A tryptophan sits in a loop just ahead of one of the β-strands of our target, a nuclear transport factor 2 family protein from Alphaproteobacteria. An 81-residue minibinder starts out modelled against this region, pairing its own strands with the target's and laying a helix alongside. All structures and outcomes here are unverified predictions from a structural model.

Target: MSAAALEALQEAERAFNAAMVSNDPTRIACTTQDWVLVTPERGPIPAQAILSAIGSGVLSHDTMTKTTHHVHLLGNVATVTGRGQNTGMFRGEPISADEWITGRVTGGGAY

Starting binder: GFIEVSQFQIRAEDVAGKTVDEIVEEMLEKIEPVTEKMSDEDLESAKEVLREAIKEYKEERKKNGDDYFNDSFMIIVYIKQ

The two are predicted to dock like this:
Amino acid sequence: MSAAALEALQEAERAFNAAMVSNDPTRIACTTQDWVLVTPERGPIPAQAILSAIGSGVLSHDTMTKTTHHVHLLGNVATVTGRGQNTGMFRGEPISADEWITGRVTGGGAY
Amino acid sequence: GFIEVSQFQIRAEDVAGKTVDEIVEEMLEKIEPVTEKMSDEDLESAKEVLREAIKEYKEERKKNGDDYFNDSFMIIVYIKQ
């Protein structure tokens, strides 16, 4: 995989994380137009659900980081594997990586 | 550039008793709005890179043993524009 492709993926990841922690629905909408989050707890969550939750104040992010293990690129499609961590609030309850590490709250999957 | 189109969180219970191909098929079914817009070539590429990601997850579990919990293995899918 080329260095340019890796840099482009890292930039996309940084922009996505920055949009999420901004808690600004306009910024988040720019990065999530056809986006779907799949978690064990809730299954597929379309971007509109995330936007609504942030816009209403039900969901907010304080931090969001991702640790990359591997990148797989074939043609126009890439996967980045790793571990995601975030903190914030959901429905009045804190979400945090520390609780996720102990098995009580998942970082990227708290919704 | 690349656009993030989906993010998956994978735990042991999501893969238990399933082949790599079964897991990948289930993942793609859950993001139908994304795959509906993909060309046949891009969809085949997605299947291959997801197979590699799931194989990696299974290998990480073997290497770290049964106590490799609290590892929401994250797979993020990007499409080049």
């Amino acid at each position: 995989m080329s260095a340019a492709a890796l840099e482009a993926l890292q930039e996309a990841e940084r922009a996505f994380n920055a949009a999420m922690v901004s808690n600004d629905p306009t910024r988040i909408a720019c990065t999530t137009q056809d986006w779907v989050l799949v978690t064990p707890e809730r299954g597929p969550i379309p971007a509109q659900a995330i936007l609504s939750a942030i816009g209403s104040g039900v969901l907010s992010h304080d931090t969001m980081t991702k640790t990359t293990h591997h990148v797989h690129l074939l043609g126009n499609v890439a996967t980045v594997t790793g571990r995601g961590q975030n903190t914030g609030m959901f429905r009045g309850e804190p979400i945090s990586a520390d609780e996720w590490i102990t098995g009580r709250v998942t970082g990227g999957g708290a919704y | 550039g690349f656009i993030e189109v989906s993010q998956f969180q994978i735990r042991a219970e999501d893969v238990a008793g399933k082949t790599v191909d079964e897991i990948v098929e289930e993942m793609l079914e859950k993001i139908e709005p994304v795959t509906e817009k993909m060309s046949d070539e891009d969809l085949e590429s997605a299947k291959e890179v997801l197979r590699e990601a799931i194989k990696e997850y299974k290998e990480e579990r073997k290497k770290n043993g049964d106590d490799y919990f609290n590892d929401s293995f994250m797979i993020i899918v990007y499409i080049k524009q």

Each variant mutates the running best, which is initially this starting binder.

## Variant 1

Problem: Does predicted binding survive V5R, K37H and A53Q intact?

Solution: Yes, essentially intact. In the binder's second helix, Gln53 reaches farther than alanine and hydrogen-bonds to target His70 and Thr79. Arg5 adds a bond to the target's Gln33 backbone, but His37 loses the salt bridge to target Asp34. Gains and losses may cancel.

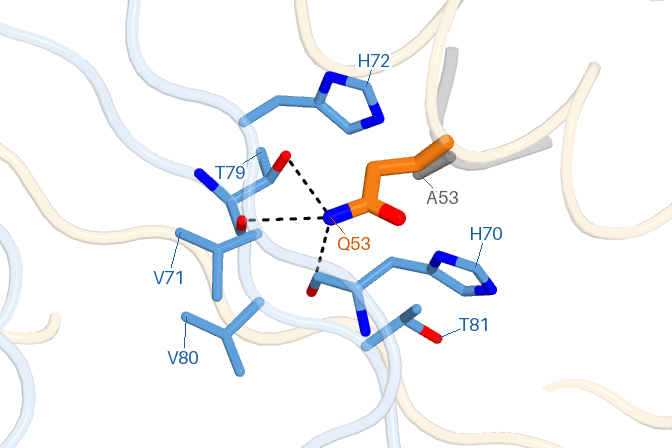
A53Q near target His70, His72, Thr79 and Thr81, with the old side chain gray, the new one orange and target residues blue. Only one of the repeated predictions is pictured each time, with dashes for its possible hydrogen bonds; a bond that most other predictions lack is treated as absent in the text.

## Variant 2

Problem: What is the expected binding outcome of K30R, I31D and A53V?

Solution: Likely impaired relative to the running best. Arg30 gains backbone hydrogen bonds to the target, and Val53 meets target His72 and Thr81. However, Asp31 in the first helix nearly abandons isoleucine's contact with target Val36. A charge facing that hydrophobic side chain is a plausible culprit.

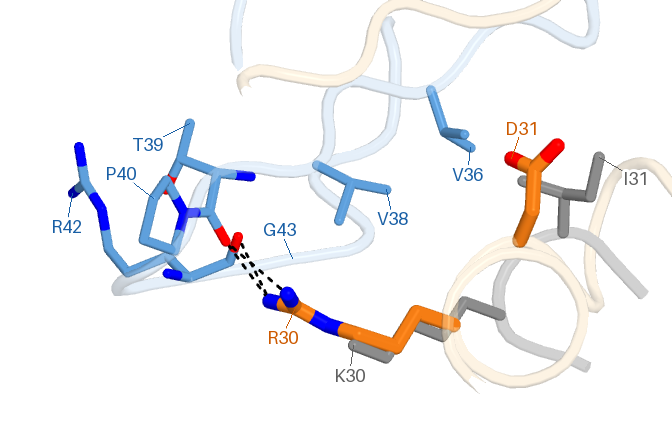
K30R and I31D beside target Val36, Val38, Thr39 and Arg42.

## Variant 3

Problem: In the model, do Q9N, M74Q and I76T tighten or loosen the complex?

Solution: Neither. All three strand positions keep their backbone pairing, which may explain the tolerance. Asn9 lets go of target Thr39 and Gln74 of target Lys66, while Thr76 replaces a nonpolar contact with that lysine with a hydrogen bond.

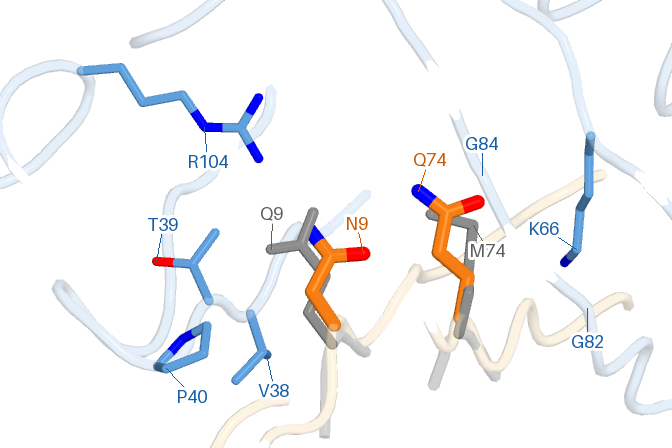
M74Q and Q9N with target Val38, Thr39, Lys66 and Gly82.

## Variant 4

Problem: Is the N70L, I75W, I79L variant predicted to bind more tightly than the running best?

Solution: No, about as tightly. In the second strand, bulky Trp75 rests on target Thr81 instead of Thr79, and Leu79 picks up target Val77. Loop residue 70 goes from marginal contact to nothing steady, and binder Glu56 loses target Thr81. Contacts seem mostly redistributed.

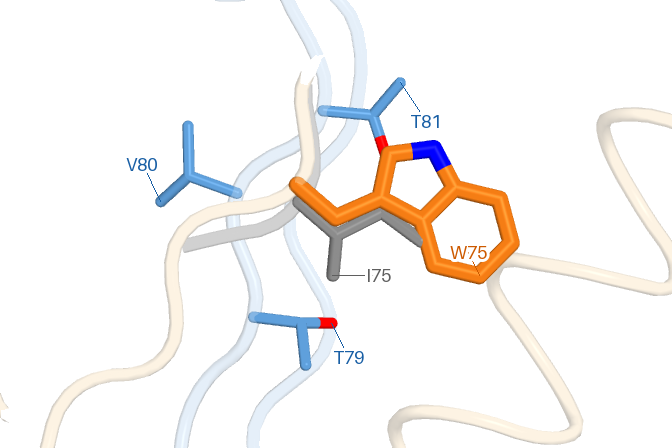
I75W beside target Thr79, Val80 and Thr81.

## Variant 5

Problem: Does predicted binding survive K37R intact?

Solution: Yes, intact. Arginine preserves the positive charge in the first helix and, like lysine, forms a salt bridge with target Asp34.

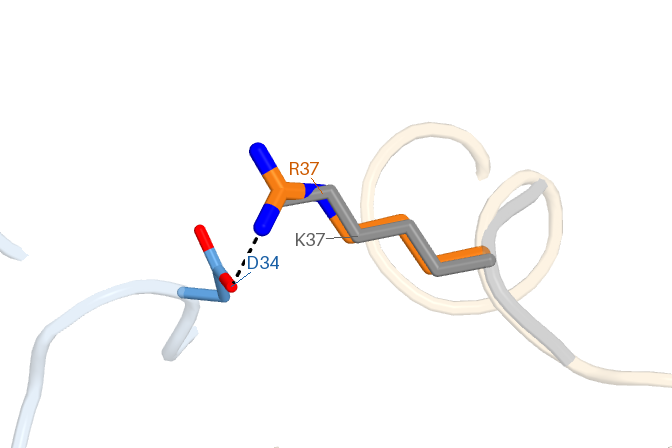
K37R next to target Asp34.

## Variant 6

Problem: How is D42Y expected to affect binding?

Solution: It is likely comparable to the running best. In the second helix, tyrosine retains aspartate's hydrogen bond to target Asn76 and its contact with target Val77. The ring also leans on Asn76, without evident benefit.

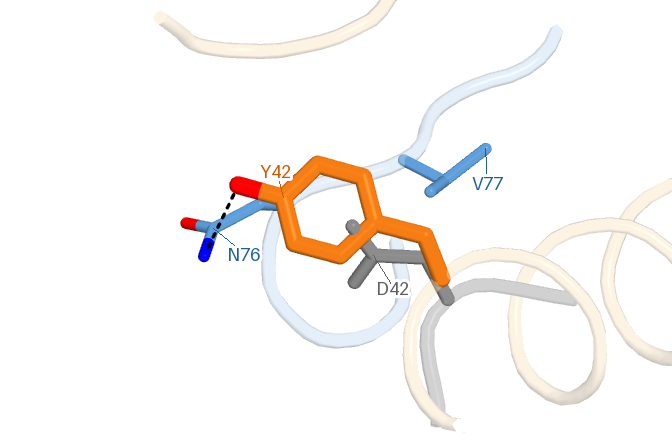
D42Y beside target Asn76 and Val77.

## Variant 7

Problem: Does E56H tighten or loosen the modelled complex?

Solution: Neither. Glu56, in the second helix, hydrogen-bonds to target His70, His72 and Thr81, whereas histidine merely rests against His70. Those bonds may be worth little, as is common where water can compete.

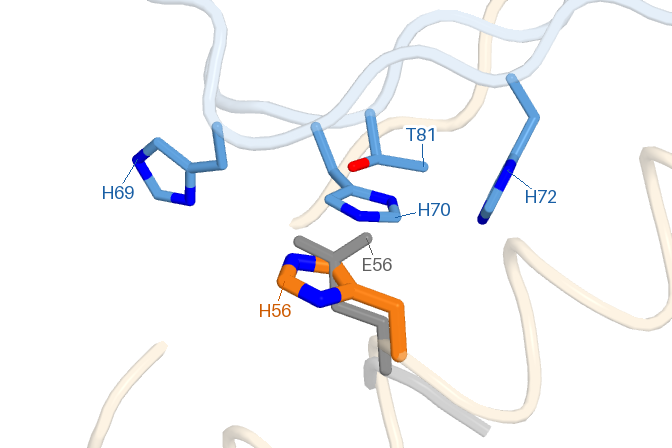
E56H near target His70, His72 and Thr81.

## Variant 8

Problem: Do L50Q, A53L and E56R give tighter predicted binding than the running best?

Solution: No, weaker. Polar Gln50 largely gives up leucine's contact with target Thr79. Leu53 reaches target Thr81, while Arg56 keeps target His70 but loses His72 and Thr81. The helix may fit less well overall, though no single mutation can be blamed.

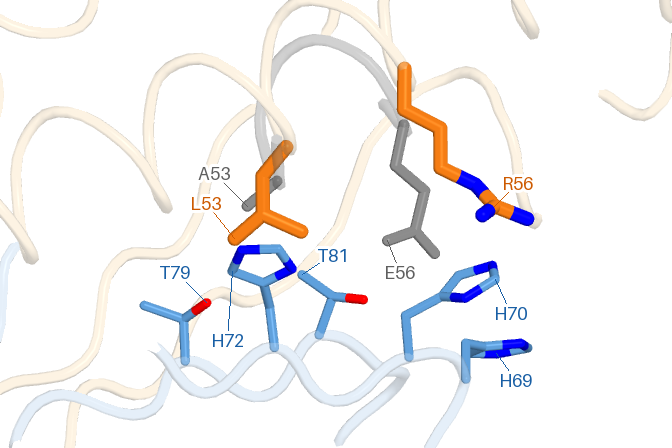
E56R and A53L facing target His70, His72, Thr79 and Thr81.

## Variant 9

Problem: Does predicted binding withstand D42Y, L50T and N70D?

Solution: Yes, it holds steady. Tyr42 again engages target Asn76 and Val77, and Asp70 makes no lasting contact. Thr50 only grazes target Thr79, suggesting that leucine's contact there is dispensable.

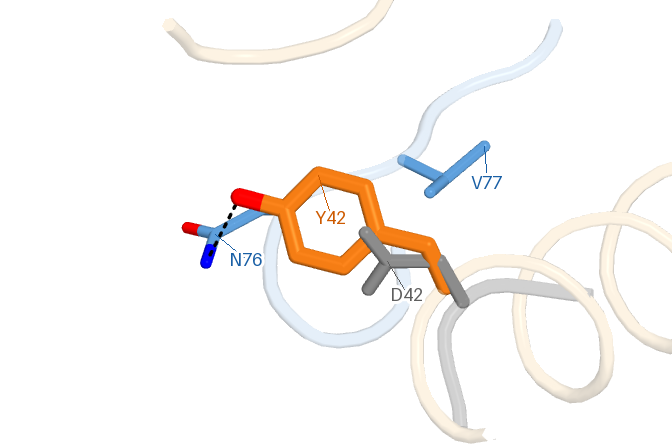
D42Y with target Asn76 and Val77.

## Variant 10

Problem: What binding outcome is expected from L50Q, I75V and K80I?

Solution: Likely far worse than the running best. The binder shifts position. Gln50 and Val75 both draw back from target Thr79, Ile80 loses lysine's backbone pairing with target Asn76, and binder Met74 unpairs from target Gly82. Disruption along the second strand probably matters, but its trigger is unclear.

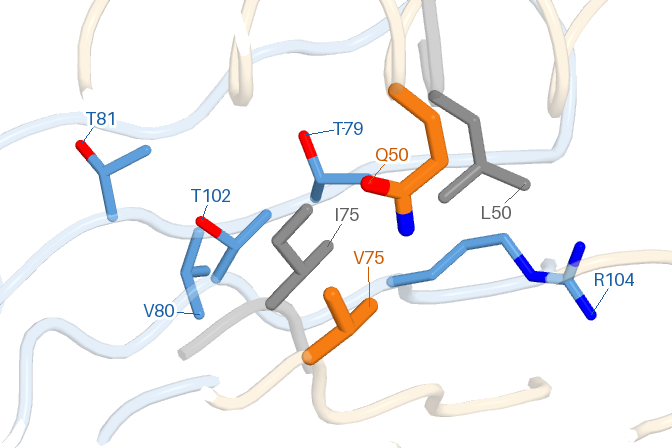
I75V and L50Q near target Thr79, Thr102 and Arg104.

## Variant 11

Problem: In the model, do E4L, V5I and I76T tighten or loosen the complex?

Solution: They tighten it, and all three carry forward into the new running best. In the first strand, Leu4 gives up glutamate's hydrogen bond to target Trp35 but still nestles against it and target Phe16. A hydrophobic side chain plausibly suits these aromatic rings better than a charge.

Ile5 keeps its backbone pairing with target Val36, Thr76 hydrogen-bonds to target Lys66, and binder Ile3 gains contact with target Thr31 and Thr32. No variant isolates these mutations, so the credit belongs to the set.

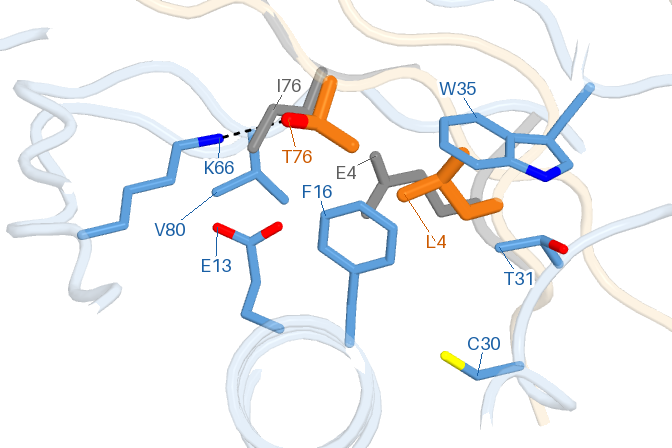
E4L and I76T with target Phe16, Trp35, Lys66 and Val80.

## Variant 12

Problem: Is the V49Y variant predicted to bind more tightly than the running best?

Solution: No, far less tightly. In the second helix, Val49 fits against target His72, Leu73, Leu74 and Thr79. Tyrosine loses Leu73, reaches Val77 and bonds to the Leu74 backbone, while binder Ser45 and Asp42 lose their hydrogen bonds to the target. The ring is probably too large for the helix to stay well seated.

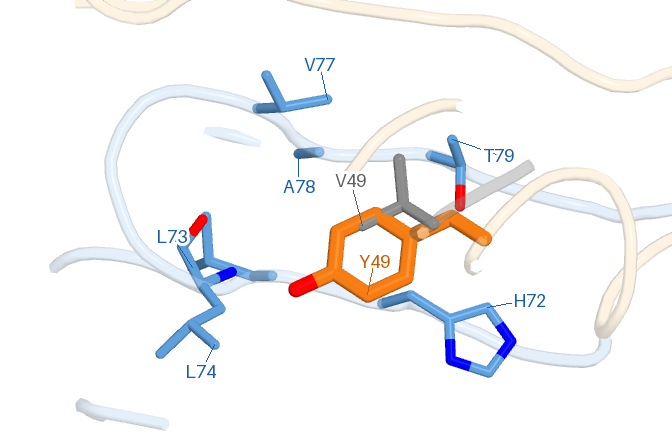
V49Y among target His72, Leu73, Leu74, Val77 and Thr79.

## Variant 13

Problem: Does predicted binding survive V34I, E52Q and A53G intact?

Solution: No, it weakens. Ile34 extends valine's contact with target Val36 to Asp34 and Trp35, Gln52 keeps target His72, and Gly53, like alanine, hardly reaches the target. These contacts don't explain the decline, though glycine may destabilize the second helix.

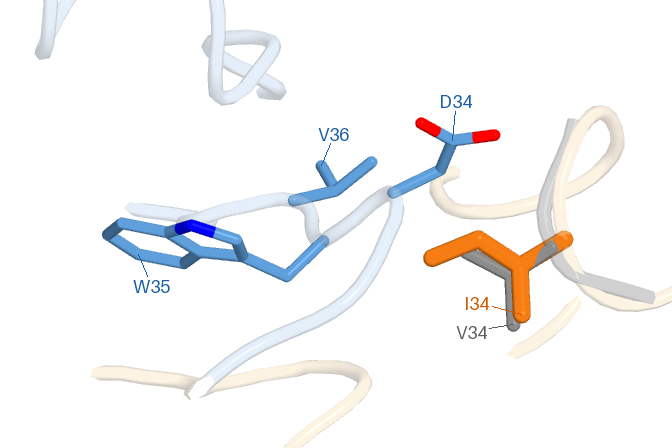
V34I beside target Asp34, Trp35 and Val36.

## Variant 14

Problem: How is S6N expected to affect binding?

Solution: It is likely impaired. Ser6, in the first strand, only brushes target Val36. Asparagine hydrogen-bonds to that residue's backbone, but binder Ile5 loses its own backbone bond there. The new side chain appears to compete with strand pairing.

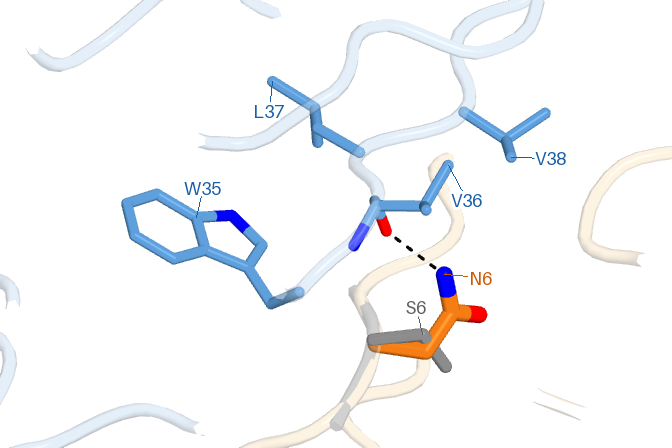
S6N along the target segment from Trp35 to Val38.

## Variant 15

Problem: Does E48R tighten or loosen the modelled complex?

Solution: Neither. Both side chains lie against target Leu74 from the second helix. The contact probably uses their nonpolar stems, leaving the charge free to vary.

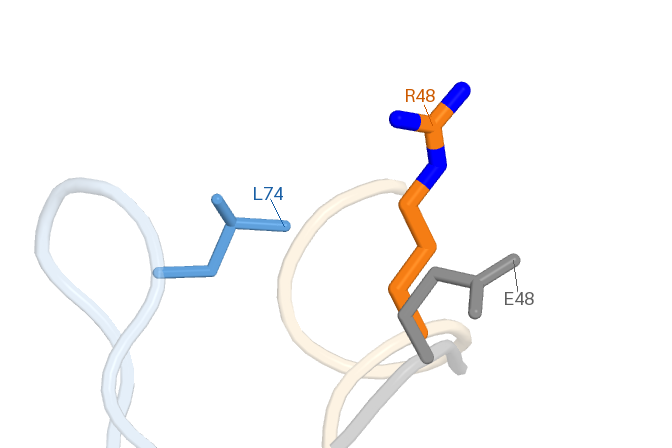
E48R next to target Leu74.

## Variant 16

Problem: Do I5K, V49L and M74G give tighter predicted binding than the running best?

Solution: No, weaker. Lys5 keeps its pairing and adds a bond to the target's Gln33 backbone. Leu49 trades target Leu73 for Val77 and Ala78, and Gly74 stays paired with target Gly82. Extra bulk at 49 or a flexible glycine in the strand could be responsible.

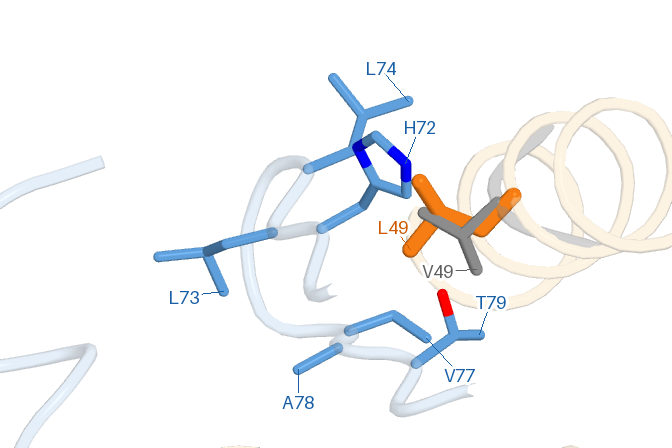
V49L among target His72, Leu73, Leu74, Val77, Ala78 and Thr79.

## Variant 17

Problem: Does predicted binding survive K80L intact?

Solution: Yes, and it improves, so K80L joins the running best. Near the end of the second strand, leucine keeps lysine's backbone pairing and side-chain contact with target Asn76. A few contacts elsewhere disappear, so the contacts don't explain the gain. Hydrophobicity alone may not either, since isoleucine here was part of a variant that fared far worse.

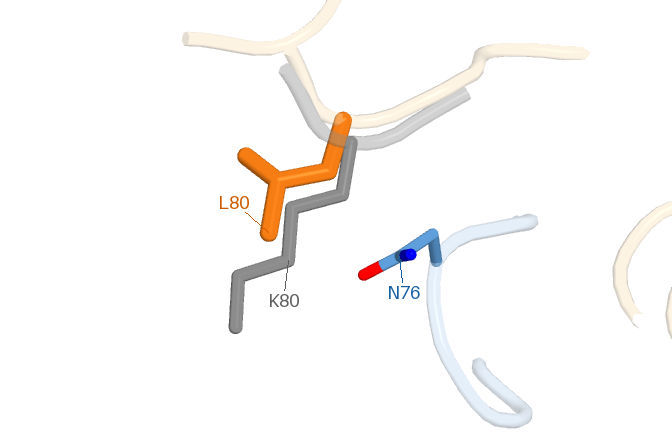
K80L beside target Asn76.

## Variant 18

Problem: What is the expected binding outcome of M74Q alone?

Solution: Likely impaired relative to the running best. Backbone pairing with target Gly82 persists, but in the other strand binder Gln7 loses target Phe16 and Trp35. The link is unclear. M74Q was tolerated with other mutations in variant 3, so its effect seems to depend on context.

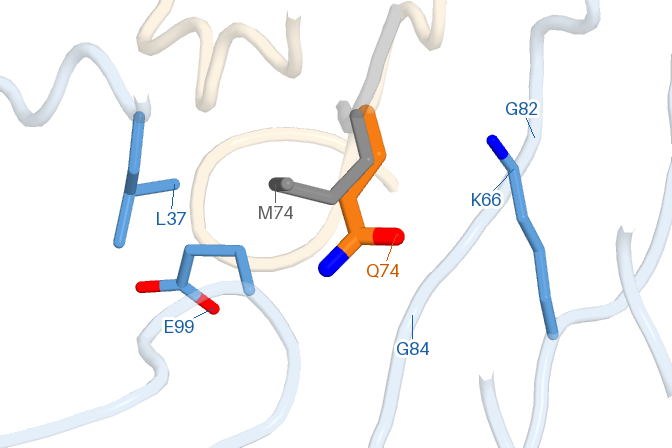
M74Q near target Lys66, Gly82 and Gly84.

## Variant 19

Problem: In the model, do K37R, S45A and S72P tighten or loosen the complex?

Solution: Neither. Arg37 swaps the salt bridge for hydrogen bonds to the backbone of target Gln33 and Asp34. Ala45 loses serine's bond to target Leu74 but stays against Leu74 and Val77. In a loop, Pro72 skims target Arg83 as serine did.

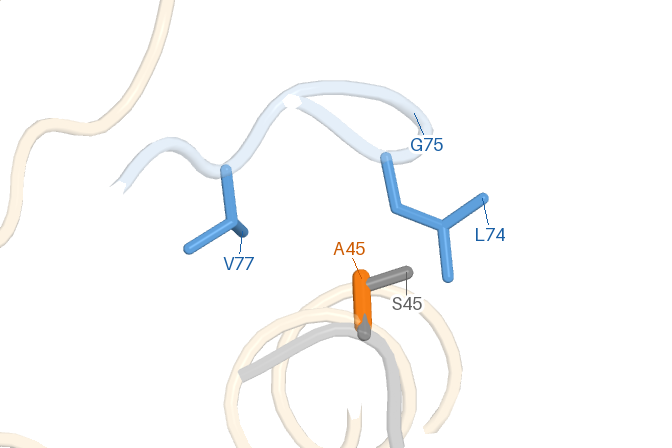
S45A beside target Leu74, Gly75 and Val77.

## What this target wants

The best design overall is variant 17, carrying E4L, V5I, I76T and K80L. It is predicted to bind far better than the starting binder, with a confidently modelled interface.

Final binder: GFILISQFQIRAEDVAGKTVDEIVEEMLEKIEPVTEKMSDEDLESAKEVLREAIKEYKEERKKNGDDYFNDSFMITVYILQ

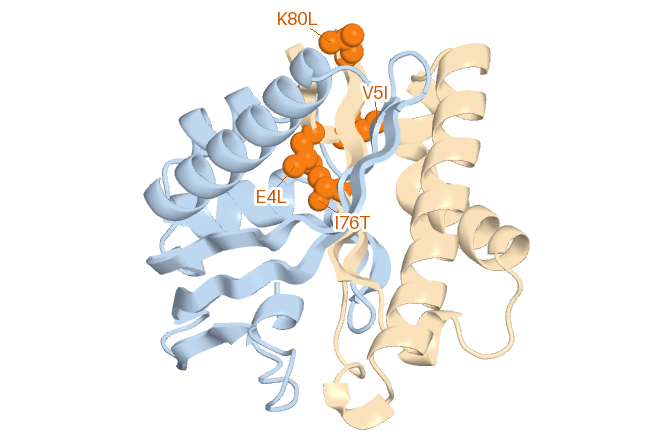
The final complex, with the target pale blue, the binder pale orange and side chains that differ from the start as orange spheres.

The predictions favor intact backbone pairing on both strands. Binder residues 5, 7 and 9 pair with target Val36 and Val38, and residues 74, 76, 78 and 80 with target Gly82, Val80, Ala78 and Asn76.

Around that framework, they favor Leu4 against target Phe16 and Trp35, accompanied by Ile5 and by Thr76 bonding to target Lys66. Leucine is preferred to lysine at 80, methionine to glutamine at 74, and compact valine to tyrosine at 49. Ile31 over target Val36 seems worth keeping hydrophobic. Binder Phe2 and Tyr78 provide aromatic contacts with the target's helix around Leu9, though neither was varied.

Binder positions 37, 42, 48 and 56 tolerate the single mutations tried, with no predicted gain. The predictions argue against a large ring at 49, an asparagine at 6 that competes with strand pairing and, more tentatively, a charge at 31 or glycine at 53 or 74.